Mutating a minibinder against a short-chain dehydrogenase

The target is an NAD(P)-dependent dehydrogenase of the short-subunit alcohol dehydrogenase family, from Actinomycetes: MDVGMEAFGVYAASKAATRSFARTWANELKGRGIRVNTVTPGPTDTPGLSGLAPDSEQAAGFRQHLATQVPLGRLGRPEEIAAAVAFLASEQSSFITGSSLYVDGGQNQI

The starting binder has 64 residues: SPIIDFAVVEYDDDKRTITLRSANGDKVVTIPASDIKGVEADSEDNEVIIRLKDGTTIIIKLPA

This is the structural model for those sequences.
């Protein structure tokens, strides 16, 4: 069960639905040699975060607040998400199926 | 260029194809693995870009 389900149903339900799809499809397609996985990013440090606050000082505070919620103590970089996608889209992940790969600095697992 | 809002990544070992799906399944792109030139990030737009050898791109929008 997703720990955040009770507080933020739409977000928690979306994550749970995505995880369920990967497991269901992996099971349905296992006899066909098809692997199915998902990538679930955590908060990333992008210019778009500045637009969520009225000024640069409040934007910096918002980034700091988000960073404190991440066990690794920082926001992720979009390049880190791209690396996960590339990995799952390659033969390097050949023994991985039915997995949800959280690229979130531990946010949703700890 | 196709845009996918959220990625489910499938790899077909027999056909050597990759299928990318949106979380709700309504957007689907299938490409041969051999067509991929690279996978990059665009920090400005918060996107993952799959670049194909013919110059085509596939864009995965990351959540904010």

The site combines a target strand with neighbouring helices and loops. Binder residues 7, 9 and 11, in its first strand, form backbone hydrogen bonds with target Val39, Asn37 and Arg35. Other binder strands cover the target's helical surface from Pro78 to Ala89.

Every structure and reported effect here is computed rather than measured. Each variant is built from and compared with the reference, the best design so far.

The Y11W, V48I variant is predicted to bind worse. In the reference, binder Tyr11 lies against target Arg35, Ala89, Ser90 and Glu91, and binder Val48 against the helix at Ile81 and Ala82. Both replacements are larger and might crowd these sites, but the variant cannot be placed reliably, so its contacts are unknown.

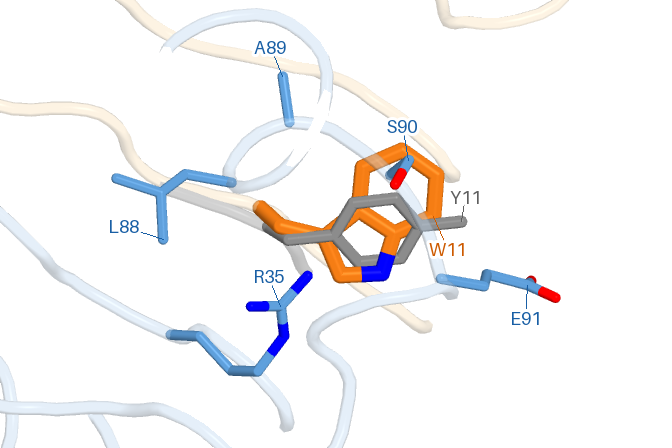
Y11W near target Arg35, Ala89 and Glu91, with the old side chain gray, the new one orange and target residues blue. These views use one predicted model apiece and draw its polar contacts as dashes; the text counts only contacts that most of the models share.

For R16K with L62K, the predicted effect on binding is strongly unfavorable. Binder Arg16 normally forms a salt bridge with target Glu91, while loop residue Leu62 covers target Pro78 and Ile81. No dependable complex emerges; putting a charge on that nonpolar patch is one plausible cause.

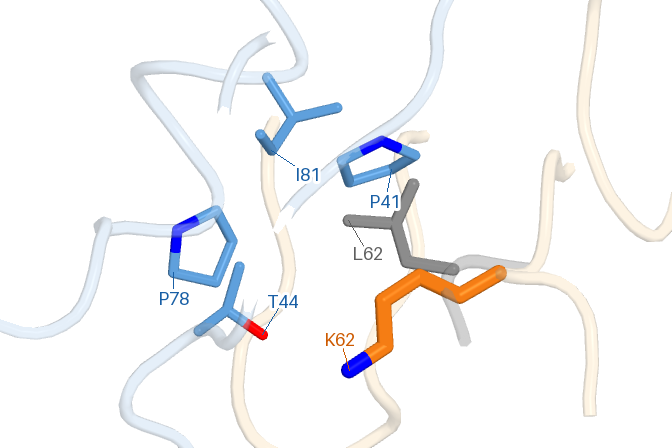
L62K laid onto the reference pose, near target Pro78 and Ile81.

Relative to the reference, Y11S with E44D weakens the predicted interaction. Serine lacks the ring that gives binder Tyr11 its broad contact, whereas binder Glu44 only grazes target Pro47. Losing the ring seems the likelier cost, though the new arrangement is uncertain.

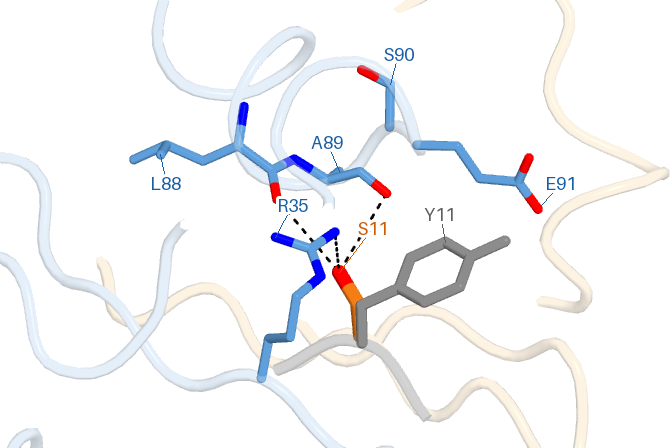
Y11S near target Arg35, Ala89 and Glu91.

The E10I, Y11R, D13K, V48L variant is expected to bind worse. Besides altering positions 11 and 48, it replaces binder Glu10, which rests on target Val36, and removes the loop acid Asp13 that pairs with target Arg35. With no trustworthy structure, blame cannot be divided.

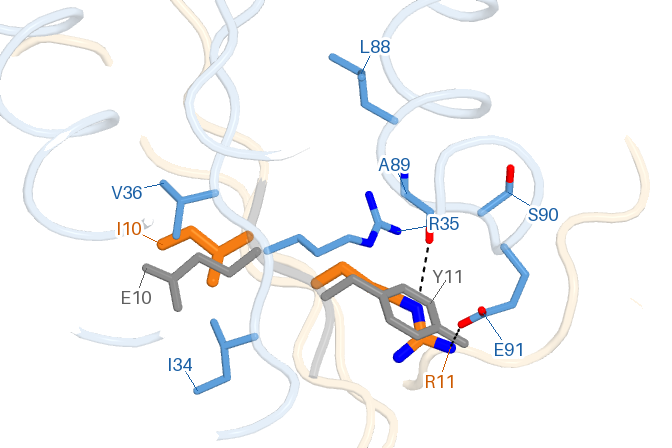
Y11R and E10I near target Arg35, Val36 and Glu91.

For E10L, D13K, S43Y and A64Q together, the prediction is unfavorable. In the reference, binder loop residue Ser43 touches target Pro78 and hydrogen bonds to Glu79, while binder Ala64 has no steady partner. Where the variant sits is unclear, so the result stays unexplained.

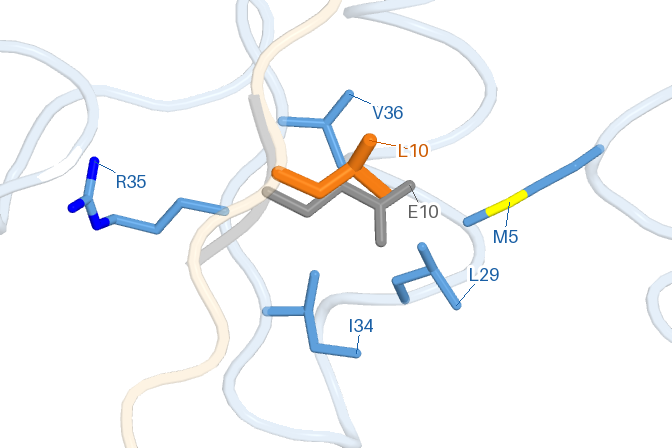
E10L near target Ile34, Arg35 and Val36.

Compared with the reference, E10R with Y11W makes the modelled interaction weaker. These strand neighbours ordinarily contact target Val36 and Arg35, respectively, and their new contacts are unresolved. Tryptophan at position 11 again accompanies a loss, but again it has company.

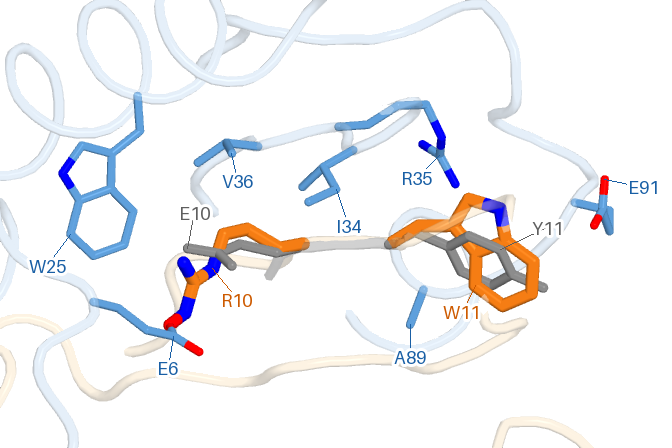
Y11W and E10R near target Trp25, Arg35 and Val36.

The Y11R variant is predicted to bind worse. Its placement is uncertain, but this single mutation isolates binder position 11. A flat, neutral ring probably suits the surface between target Arg35 and Ala89 better than a flexible cation beside another arginine.

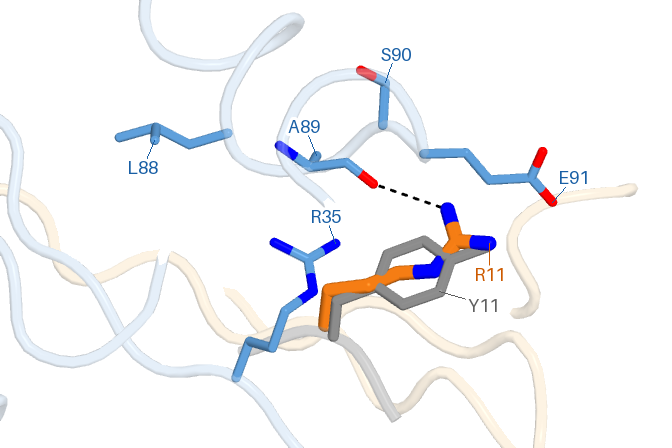
Y11R near target Arg35, Ala89 and Glu91.

The computed effect of A7T, I18F, S43L and P63F is unfavorable. In the reference, binder Ala7 pairs with target Val39, Ile18 meets target Ala89, and Pro63 meets target Pro41. Every replacement adds bulk, and leucine cannot keep serine's hydrogen bond to target Glu79, but no reliable model shows which matters.

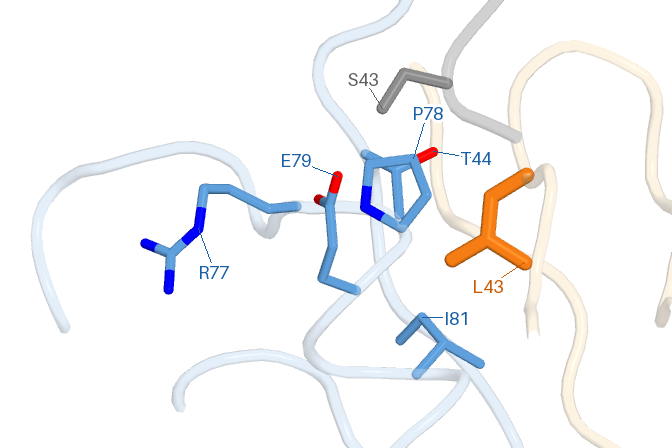
S43L laid onto the reference pose, near target Pro78 and Glu79.

Relative to the reference, A41G with V48L weakens predicted binding. Both binder residues face the same target helix, Ala41 at Pro78 and Glu79, and Val48 at Ile81 and Ala82. One shrinks as the other grows, and this poorly defined complex cannot separate their effects.

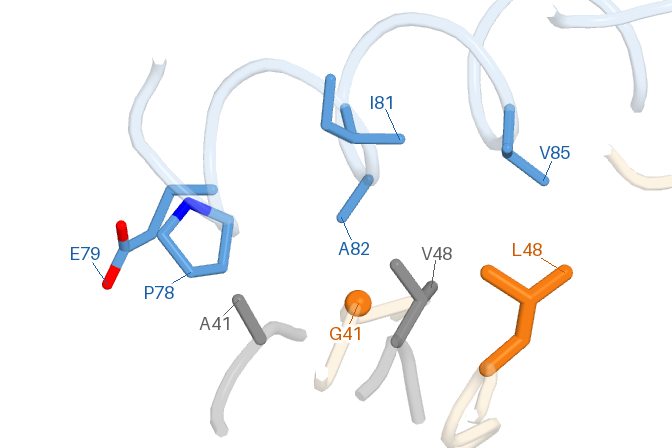
V48L and A41G near target Pro78, Ile81 and Ala82.

The I3H variant is predicted to bind about as well. Binder Ile3, in the opening loop, has no steady contact, whereas histidine reaches the target's own Tyr11. Binder Val8 also gains target Phe21. These additions bring no clear benefit, so the starting design remains the reference.

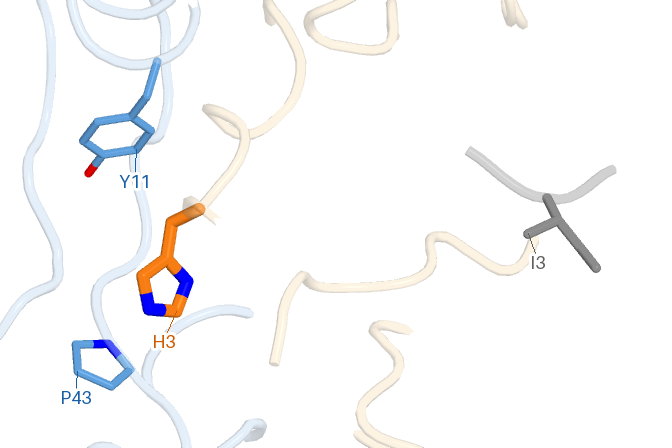
I3H near target Tyr11 and Pro43, with the old binder laid onto the new pose.

For V8L with E40G, the prediction is strongly unfavorable. Binder Val8 only brushes target residues 36 to 38, and Glu40 brushes target Ala82. Such light contacts do not explain so large a loss, and the new ones are unknown. Leucine might obstruct strand pairing, or glycine might loosen the binder's fourth strand.

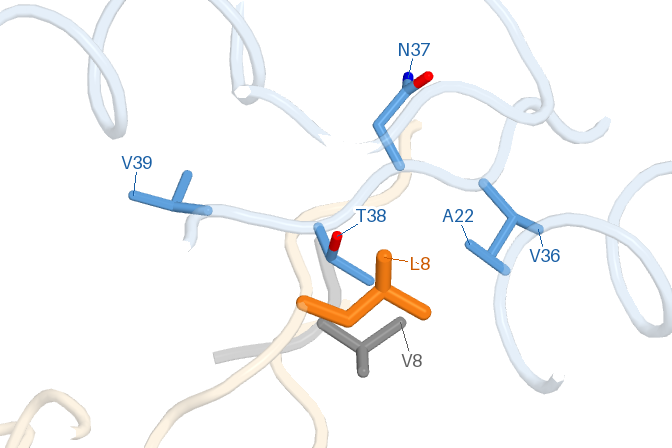
V8L laid onto the reference pose, near target Val36, Asn37 and Thr38.

Against the reference, A7I with E10D makes the computed interaction weaker. Both lie in the pairing strand, opposite target Val39 and Val36. The shorter aspartate may offer Val36 less nonpolar surface than glutamate does, though no firm structure confirms this.

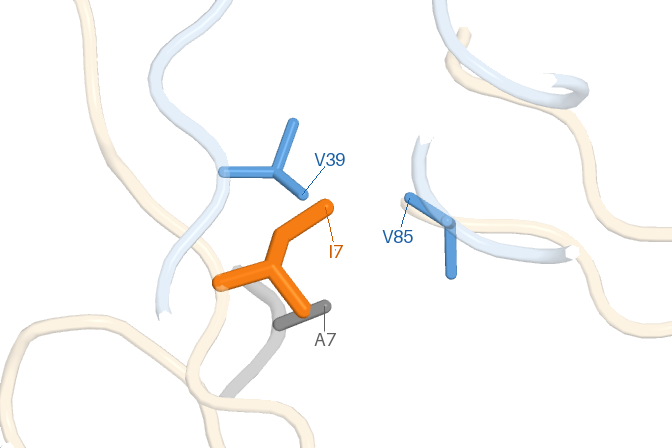
A7I near target Val39 and Val85.

The A41G variant is predicted to bind far better. Without its methyl group, binder residue 41 only skims target Pro78, Glu79 and Ala82, while binder Val39 gains target Val85. Removing bulk may let the fourth strand settle against the helix. A41G enters the reference, and its success alone implicates V48L in the earlier pair's loss.

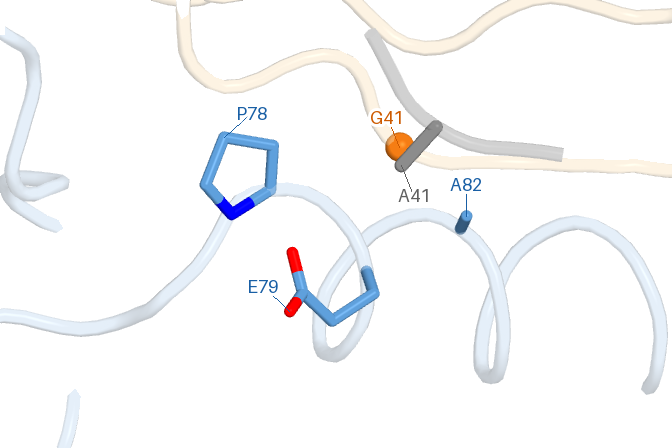
A41G near target Pro78, Glu79 and Ala82.

For S22L with N46K, the expected effect on binding is strongly unfavorable. Binder Ser22 has no regular target partner, but Asn46 hydrogen bonds to target Thr44 and touches Thr46. A long lysine may spoil that short polar contact, although the variant has no settled placement and S22L could contribute.

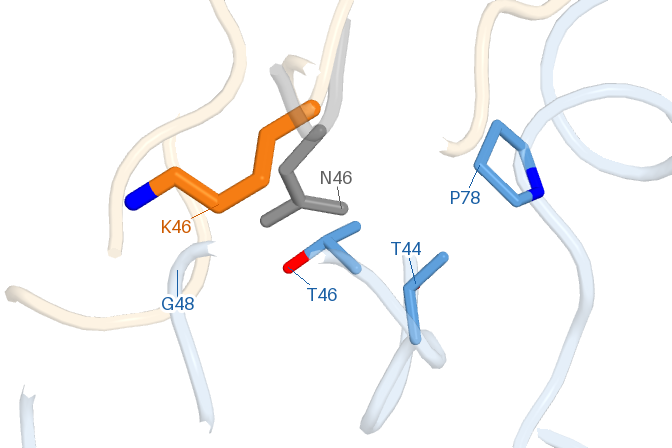
N46K near target Thr44 and Thr46.

Relative to the reference, V9A with D12L makes the predicted interaction much weaker. Binder Val9 nestles against target Leu88 and Ala89, and Asp12 lies on target Ile34. Alanine could leave a gap beside the paired strands, but the new geometry is uncertain and neither mutation is isolated.

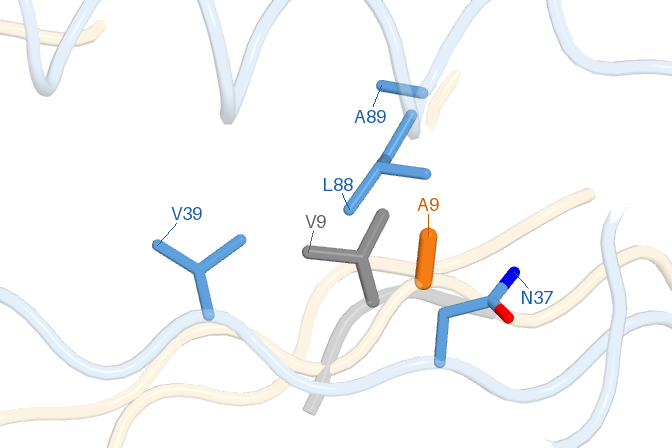
V9A near target Asn37, Leu88 and Ala89.

The I3H, S43Y variant is predicted to bind better. Where binder Ser43 touches target Pro78, tyrosine spreads across target Asp45, Thr46 and Pro47, with a backbone hydrogen bond to Thr46. Binder His3 gains a hydrogen bond to the target's Gly9 backbone and contact with its Tyr11. The binder shifts, bringing its Phe6 onto target Thr38 and its Ile60 onto target Val85. The earlier neutral result for I3H points toward the tyrosine, though that comparison lacks Gly41. Both mutations carry forward.

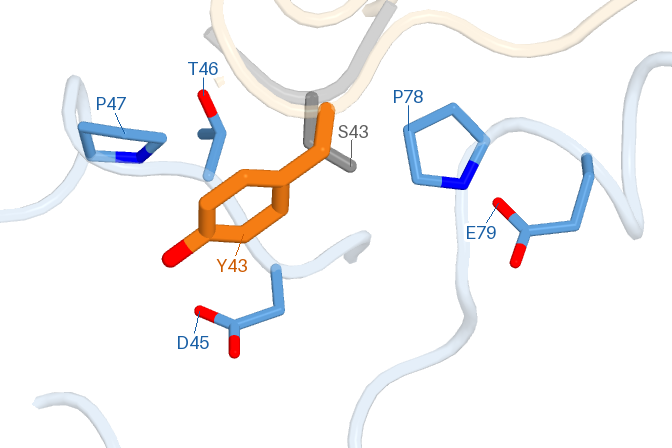
S43Y near target Asp45, Thr46 and Pro47.

For A7I, E10I, D13K and E40D together, the predicted effect is favorable. Binder Ile10 keeps target Val36 and adds Trp25, a nonpolar pair that plausibly suits isoleucine better than glutamate. Binder Lys13 loses the salt bridge to target Arg35 but retains its backbone bond to Gly33. Ile7 likewise stays paired with target Val39, and Asp40 still only grazes target Ala82. The binder shifts again, its Phe6 gaining target Thr18 and its Ile60 leaving target Val85. All four mutations are kept, and the credit belongs to the group.

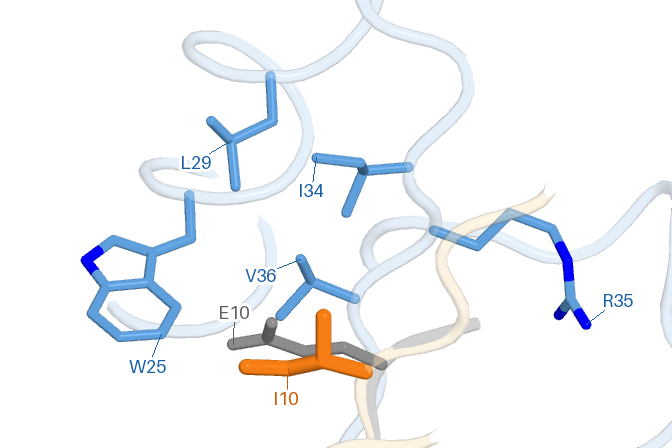
E10I near target Trp25 and Val36.

Compared with the reference, V9Y, Y11L, K13N and G25L make the modelled interaction much weaker. Tyrosine may be too large for binder Val9's place against target Leu88 and Ala89, and leucine cannot make the hydrogen bond that binder Tyr11 now offers target Glu91. Binder Lys13 contributes through its backbone, and Gly25 has no steady contact. Without a credible complex these causes remain tentative, and the reference stands.

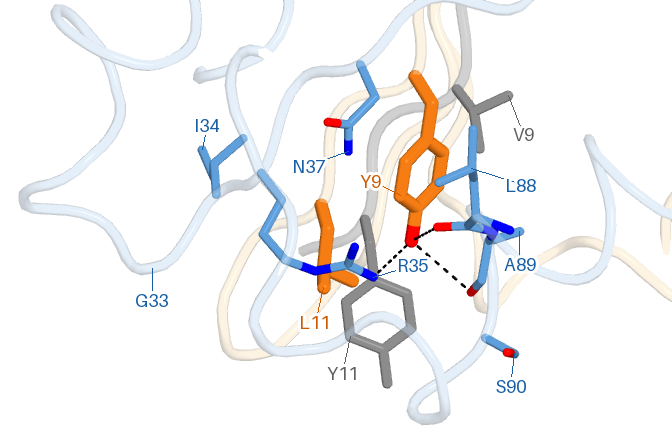
V9Y and Y11L near target Arg35, Leu88 and Ala89.

The best design overall carries I3H, A7I, E10I, D13K, E40D, A41G and S43Y, and is predicted to bind far better than the start: SPHIDFIVVIYDKDKRTITLRSANGDKVVTIPASDIKGVDGDYEDNEVIIRLKDGTTIIIKLPA

Its interface is modelled with confidence. Here binder His3 pairs with the backbone of target Ala13, and binder Arg21 lies on target Phe21 and Trp25.

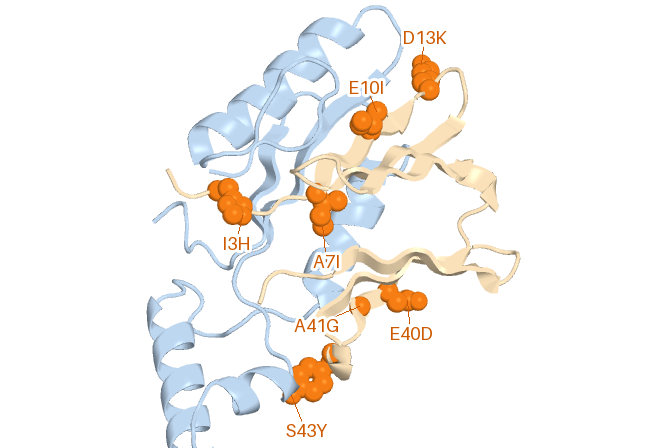
The final complex, with the target pale blue, the binder pale orange and side chains that differ from the start as orange spheres.

The predictions favor a binder that pairs its backbone with the target from Gly33 to Val39, using positions 7, 9, 11 and 13. Along that strand they favor tyrosine at 11 and, on evidence from combined mutations, valine at 9 and isoleucine at 10. Against the target helix, they prefer glycine at binder position 41 and valine over leucine at 48. Near target residues 44 to 47, they appear to favor an aromatic ring at binder position 43 and a short hydrogen-bonding side chain at 46. They argue against replacing binder Tyr11 or enlarging Val48 and, less certainly, against resizing Val9 or placing lysine at 46 or 62.